The target is pullulanase, possibly a single domain of it.

Target sequence: MLTIKEYSVELVKDPFGILTGKRFEFVCDLDVPEDDELYSEHGVYLRVIYLDDEDASRIVKYDFYERTTDQYLDFDMEPEEEEELTAFCREHLQEEA

Starting binder sequence: HERKRKGEPPRSPAERRRRRARMLESLKTDFLIKVRDMKRNGASRADYMELERLIIAIKRAQQ

Structure prediction before any mutation:
């Protein structure tokens, strides 16, 4: 289970027109159980690039980082966690129409 | 709870294609974010070198 304590979201502007669809950058503070290999006493945050496209909304990339150090943590997400994150991102866009 | 590492090699041709497609979109997005941050915070020589690396990586991924 992926527990998000707090988050921020920002539309990634594309002034050069190199992307199709909208990209949103989420930064999510996580509540990670101490028995999870991802755990850090400093805290863990997740950076997500979310594609908001009429046909194929999805996560483009995600990266785990340790708070304080901003060190990249080379861990993958469980499939069920990725599904939950996708739904979370879809439900929390700043530009709800 | 034990987690899988991202560094594991792809298990199939389909997984390899999927990772390559994600890489290009990720690189383009990282380029845009880097430009945004350089405008907001000012740009160092290291910032311009990173921007060049992103451009090269994007060109390679499009081939």
């Amino acid at each position: 289970m992926l527990t998000i304590k707090e988050y921020s979201v920002e539309l990634v502007k594309d002034p050069f027109g190199i992307l199709t669809g909208k990209r949103f950058e989420f930064v999510c503070d996580l509540d990670v159980p101490e028995d999870d290999e991802l755990y850090s006493e400093h805290g863990v945050y997740l950076r997500v690039i979310y594609l908001d496209d009429e046909d194929a909304s999805r996560i483009v990339k995600y990266d785990f980082y340790e708070r304080t150090t901003d060190q990249y943590l080379d861990f993958d997400m469980e499939p069920e966690e990725e599904e939950e994150l996708t739904a979370f991102c879809r439900e929390h866009l700043q530009e709800e129409a | 709870h034990e987690r899988k590492r991202k560094g594991e090699p792809p298990r199939s041709p389909a997984e390899r294609r999927r990772r390559r497609a994600r890489m290009l979109e990720s690189l383009k997005t990282d380029f845009l974010i880097k430009v945004r941050d350089m405008k907001r915070n000012g740009a160092s020589r290291a910032d311009y070198m990173e921007l060049e690396r992103l451009i090269i990586a994007i060109k390679r991924a499009q081939q």

Everything said here about structure or binding is computed by a model, and none of it should be taken as a laboratory result.

## Trial 1: E2L

The first variant replaces the acidic E2, in the binder's N-terminal loop, with the greasy L2. Does losing that charge matter?

Prediction: E2L is an equal predicted binder to the starting design, which remains the best design so far. E2 only grazes the target's E37 and E78, and L2 does the same. With so little contact on either side of the change, the side chain probably has little to offer here.

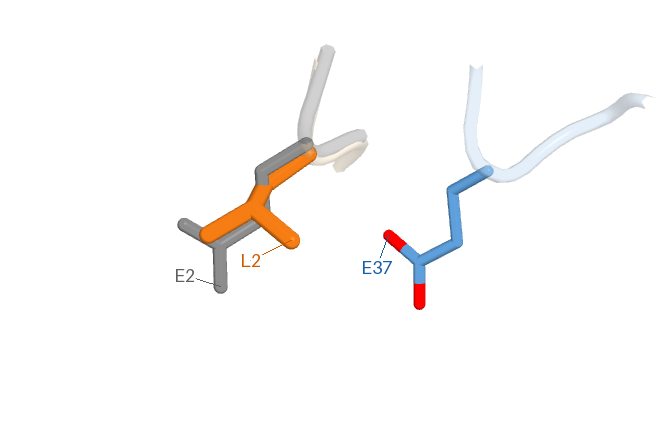
Close-up of E2L beside the target's E37, with the old side chain in gray, the new one in orange and the target in blue. Here and below, any dashes link polar atoms that lie close in one sampled model; a bond that most other predictions lack is treated as absent in the text.

## Trial 2: K4R and E25I

Two changes come together: K4R in the N-terminal loop, and E25I on the first helix. One keeps its positive charge, while the other trades a negative charge for a greasy side chain. What does the pair do?

Prediction: the pair leaves predicted affinity about level, so the starting design stays in place. The backbone hydrogen bond between position 4 and the target's D76 survives. On the helix, E25 gives up a salt bridge with the target's R58, and I25 instead rests against the target's L19 and V60. Greasy contact may be making up for the lost charge pair, though the two changes cannot be separated here.

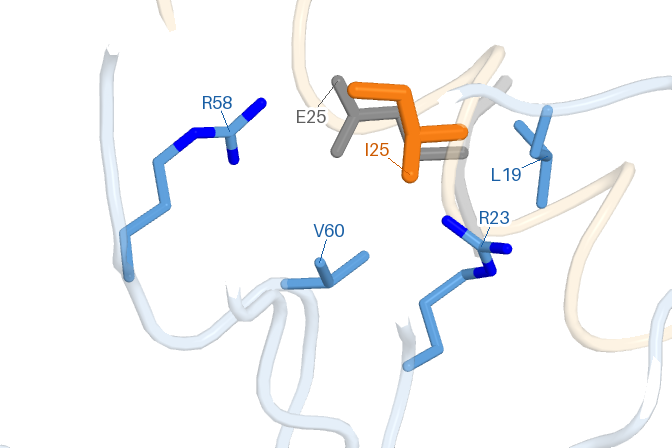
Close-up of E25I with the target's L19, R23, R58 and V60.

## Trial 3: K4R

Now K4R is made alone on the best design so far, still the starting one. How does swapping one positive side chain for another fare?

Prediction: no real difference in silico, and the change is not carried forward. R4 keeps the backbone hydrogen bond to the target's D76 but loses the side-chain contact with it. Nearby, the binder's R5 gains contact with the target's D74 as K6 loses contact with F75. Since the charge is unchanged, a level result is unsurprising.

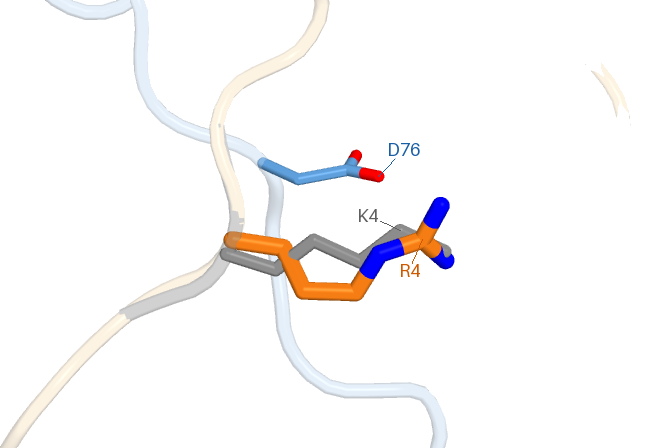
Close-up of K4R with the target's D76.

## Trial 4: R3N and R36K

This variant pairs R3N, in the N-terminal loop, with R36K, toward the far end of the helix. Can the complex absorb both?

Prediction: the double variant underperforms the best design so far in silico, so the starting design is kept. R3 has salt bridges with the target's D36 and E81, a hydrogen bond from its backbone to E37, and contact with L38 and F75. R36 forms salt bridges with the target's E10 and E25. Neither N3 nor K36 is placed with enough confidence to read its new contacts. Losing R3's charge beside acidic residues may contribute, but this trial cannot say which change does the harm.

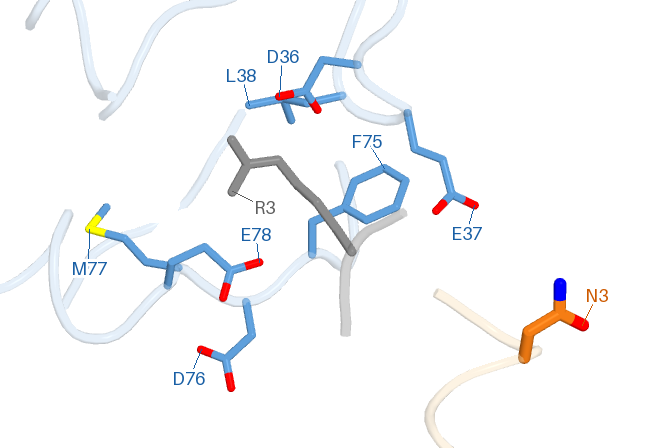
Close-up of R3N, laid onto the earlier design's pose, with the target's D36, E37, L38, F75, D76, M77 and E78.

## Trial 5: R36A

Here R36 alone is cut back to alanine, a small side chain with no charge. What follows?

Prediction: R36A is a poorer predicted binder, and the starting design remains the reference. R36 lies against the target's E10 and pairs with both E10 and E25. A36 is not confidently placed, but alanine cannot form a salt bridge, so the likely cost is a positive charge missing beside two acids.

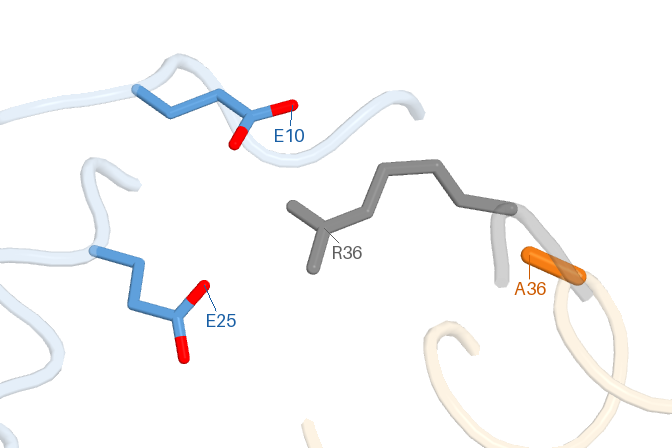
Close-up of R36A with the target's E10 and E25.

## Trial 6: D30S

D30 sits on the helix and carries a negative charge; S30 is smaller and neutral. Does the interface notice?

Prediction: binding is expected to be about as strong as before, and D30 stays. D30 has salt bridges with the target's R47 and K61, whereas S30 only brushes K61. The binder's R36 also ends up near R47, a like charge, and contacts from K4 to D76 and T29 to V12 disappear. These losses would suggest a weaker complex, so the contacts do not explain the level result.

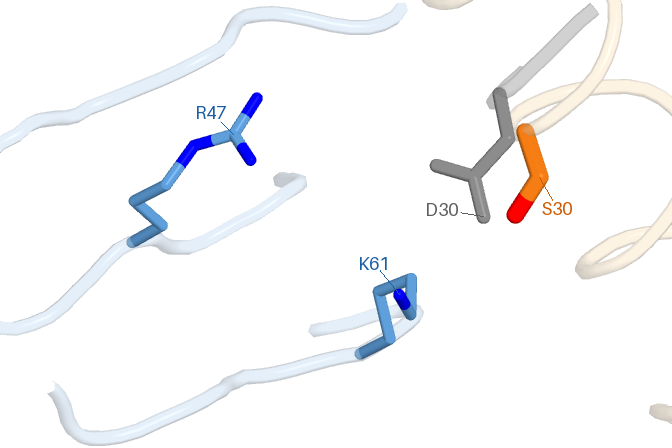
Close-up of D30S with the target's R47 and K61.

## Trial 7: A14E

A14 lies near the start of the helix. What happens when it becomes a larger, negatively charged glutamate?

Prediction: A14E matches the best design so far in silico without replacing it. Neither A14 nor E14 holds a lasting contact with the target, which probably accounts for the small effect. Elsewhere, the binder's V35 picks up contact with the target's F16, with no visible benefit.

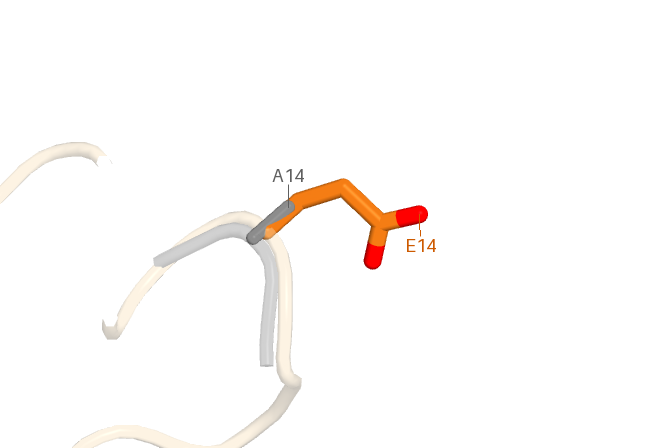
Close-up of A14E, where no target residue is near enough to be drawn.

## Trial 8: R36P

Position 36 changes again, this time to proline, which is uncharged and fits poorly within helices. How does it compare with the starting arginine?

Prediction: R36P is predicted to weaken binding, so R36 is retained. The arginine's salt bridges to the target's E10 and E25 cannot be made by proline, and P36 has no reliable placement in the model. As with alanine, the missing positive charge is a plausible cause.

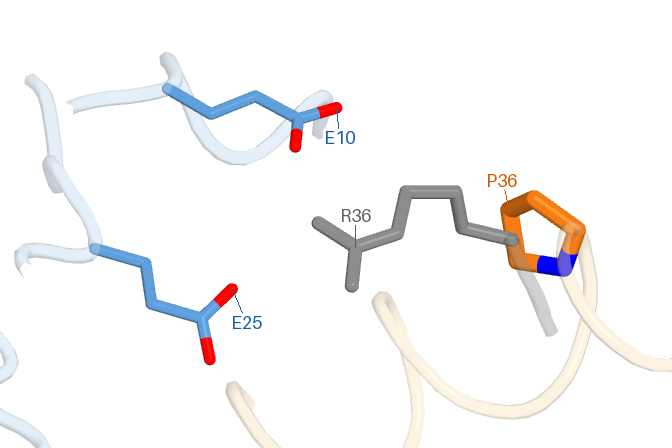
Close-up of R36P with the target's E10 and E25.

## Trial 9: E25N

On the same helix, E25 becomes N25, which is polar but uncharged. Is that enough?

Prediction: predicted affinity holds steady, and the best design so far is unchanged. E25's salt bridge with the target's R58 is replaced by a hydrogen bond from N25 to the target's R23. One polar contact may be standing in for another. The binder's K4 also loses its contact with D76.

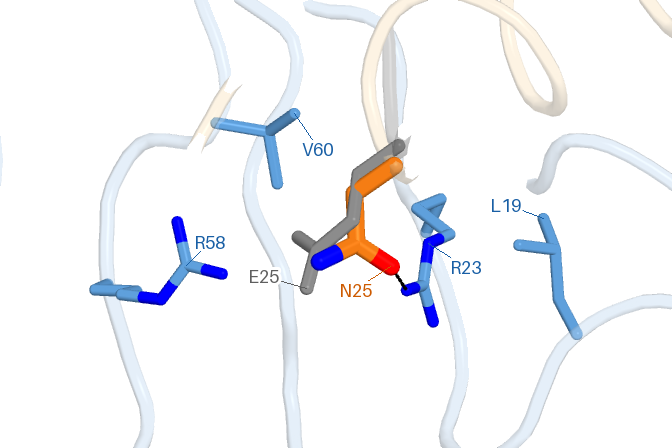
Close-up of E25N with the target's L19, R23, R58 and V60.

## Trial 10: R3H and R36K

R36K returns, now accompanied by R3H in the N-terminal loop. Does histidine at position 3 make a workable partner?

Prediction: the complex is predicted to be destabilized relative to the starting design, which stays the best so far. The contacts at stake are R3's with the target's D36, E37, L38, F75 and E81, and R36's with E10 and E25. The model settles on no dependable position for H3 or K36. Weaker charge pairing at position 3 is one possible reason, but the blame cannot be divided between the two changes.

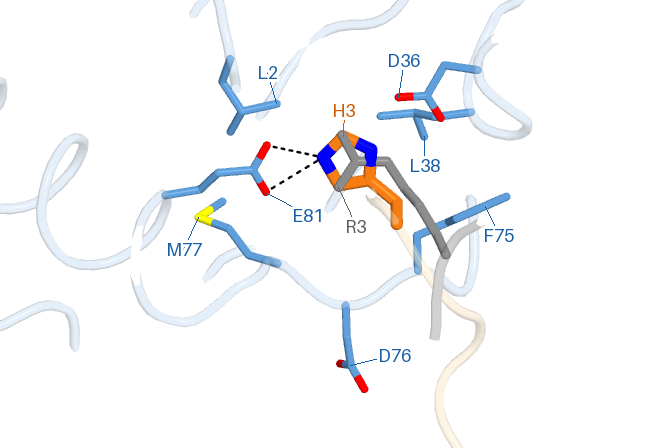
Close-up of R3H with the target's L2, D36, L38, F75, D76, M77 and E81.

## Trial 11: R36Y

Tyrosine is large and aromatic, and can still form hydrogen bonds. Can it take R36's place?

Prediction: R36Y falls short of the best design so far in silico, and arginine is kept. Y36 has size but no positive charge for the target's E10 and E25, and its placement is uncertain. The lost charge pairing again offers a likely explanation, one that also fits alanine and proline.

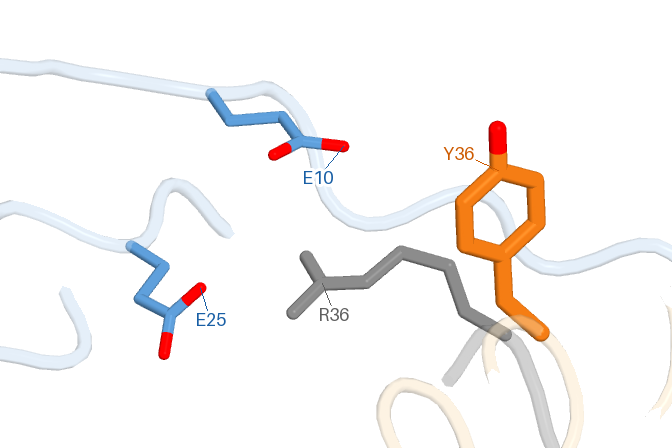
Close-up of R36Y, laid onto the earlier design's pose, with the target's E10 and E25.

## Trial 12: T29I

T29 is in the middle of the helix. Isoleucine is similar in shape but larger and fully greasy. What does the exchange bring?

Prediction: T29I outperforms the starting design by a large margin in silico and becomes the best design so far. T29 touches the target's V12, R23 and I49; I29 keeps R23 and I49 and exchanges V12 for V60. The binder's E25 also gains contact with R23 and V60, while K4 loses D76 and L32 loses L19. A likely reason is that a greasier side chain suits I49 and V60.

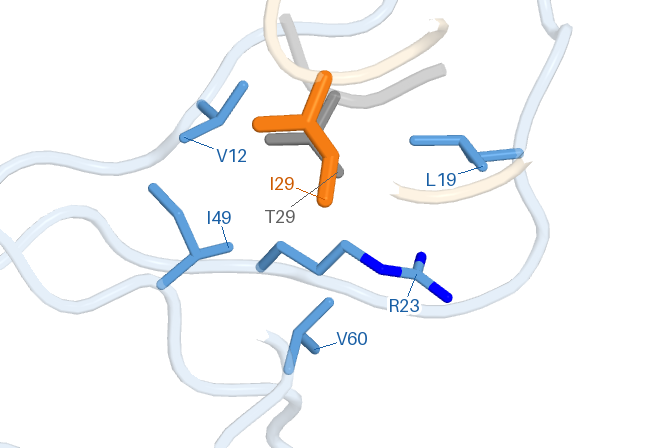
Close-up of T29I with the target's V12, L19, R23, I49 and V60.

## Trial 13: R5E

Working from the design with I29, this variant reverses the charge at position 5 in the N-terminal loop. Which way does that push the prediction?

Prediction: R5E is a better predicted binder and is carried forward. Yet R5 has a salt bridge with the target's E37 and contact with F75, while E5 merely skims D76. The binder's H1 also loses its hydrogen bonds to D35, E37 and E78. The contacts do not explain this gain; on charge alone, an acid near acidic residues would be expected to hurt.

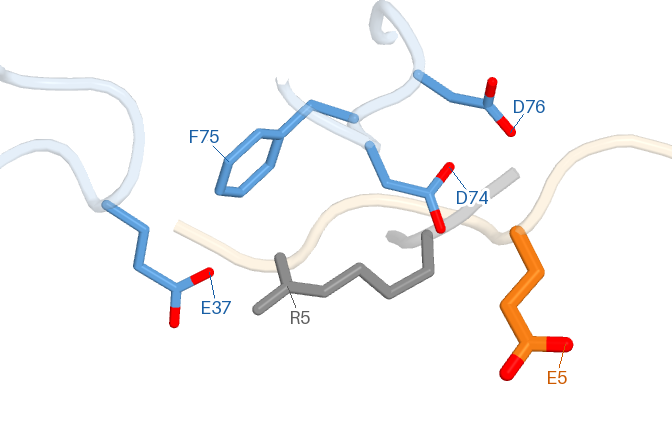
Close-up of R5E with the target's E37, D74, F75 and D76.

## Trial 14: R3Q and K4P

Two neighboring loop residues now change on top of I29 and E5: R3Q and K4P. Both lose a positive charge, and proline adds stiffness. Do they help or hurt?

Prediction: predicted affinity is higher with the pair, which joins the best design so far. In the design being changed, R3 and K4 have only slight contact with the target's D76. Q3 lightly touches Y72 and D76, and P4 has no lasting contact. So little changes at the interface that the contacts leave the gain unexplained, and neither change can claim it alone.

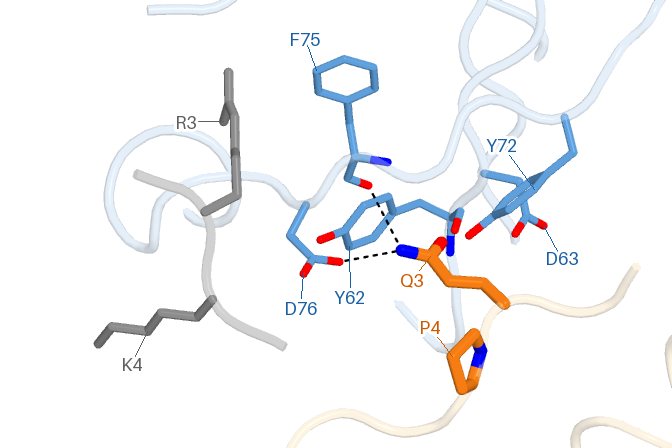
Close-up of R3Q and K4P, with the old binder laid onto the new pose, and the target's Y62, D63, Y72, F75 and D76.

## Trial 15: S26W

Back on the helix, the small, polar S26 becomes the large, aromatic W26. Is there room for it?

Prediction: S26W is predicted to weaken binding, so S26 remains. The serine hydrogen-bonds to the target's K61 and rests against it. W26 keeps the contact with K61 but hydrogen-bonds to the backbone of V60 instead. Contact is therefore not lost outright, and the tryptophan's bulk may be what costs the complex.

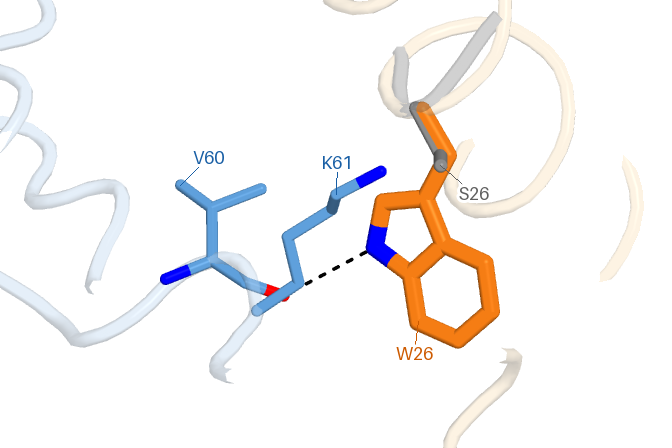
Close-up of S26W with the target's V60 and K61.

## Trial 16: L32W

L32 is a greasy helix residue; W32 is also largely greasy, but much bigger. Does the extra size pay?

Prediction: L32W is a far poorer predicted binder than the best design so far, and leucine stays. L32 nestles against the target's V12, D14, F16 and I18, while W32 has no trustworthy placement. The space that suits leucine is probably too tight for tryptophan.

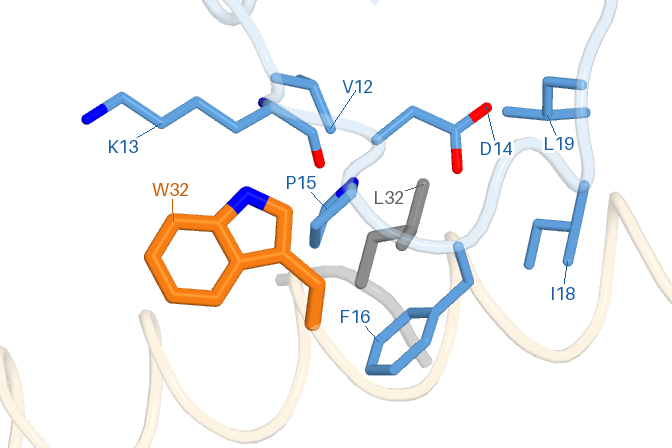
Close-up of L32W, laid onto the earlier design's pose, with the target's V12, K13, D14, P15, F16, I18 and L19.

## Trial 17: E2Q

The last variant returns to the N-terminal loop, where E2 becomes the similarly sized but neutral Q2. Does it matter now?

Prediction: the two designs are about equal in silico, and E2 is kept. E2 just reaches the target's K61, whereas Q2 gains a backbone hydrogen bond with D76 and contact with E78. The binder's H1 also gains contacts with D36 and L38. These additions bring no predicted gain, and the contacts do not show why.

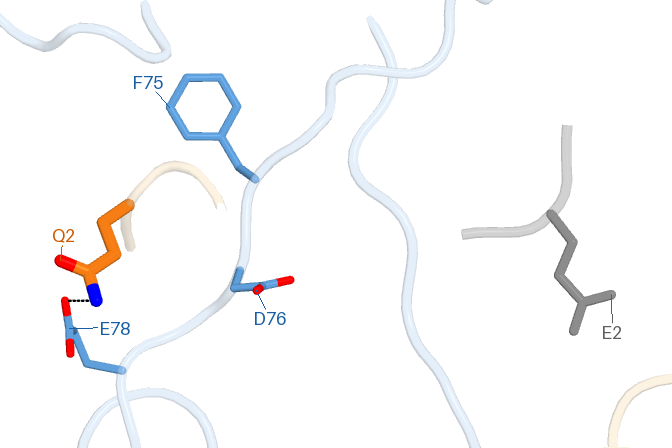
Close-up of E2Q, with the old binder laid onto the new pose, and the target's F75, D76 and E78.

## The final design

The best design overall carries T29I, R5E, R3Q and K4P, and its predicted affinity is far higher than the starting design's.

Final binder sequence: HEQPEKGEPPRSPAERRRRRARMLESLKIDFLIKVRDMKRNGASRADYMELERLIIAIKRAQQ

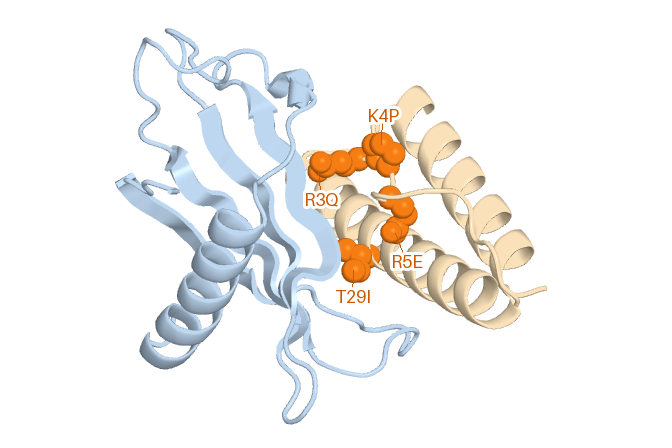
The whole final complex, with the target in pale blue, the binder in pale orange and the changed side chains as orange spheres.

## What this target wants from a binder

The predictions favor a binder whose helix carries the interface. Position 29 favors a greasy, mid-sized side chain: isoleucine, the only replacement tried, fits beside the target's I49 and V60. Position 32 favors leucine, set among V12, D14, F16 and I18, and tryptophan there is best avoided. Position 26 favors small, polar serine near K61 over bulky tryptophan.

Position 36 favors arginine, facing the target's acidic E10 and E25. Alanine, proline and tyrosine each do worse alone; lysine is tried only alongside changes at position 3, so its own effect stays open. Positions 25 and 30 look more forgiving, though their variants were tested before T29I. The binder's K28, F31, I33 and R40 also touch the target in the final model, but no variant tests them.

The N-terminal loop needs less charge pairing than its starting contacts suggest. R5E is favored, as is the pair R3Q and K4P, for reasons the contacts do not reveal, while both changes at position 2 are neutral. The predictions therefore favor protecting the helix's greasy contacts and R36 first, and not judging a loop change by its contacts alone.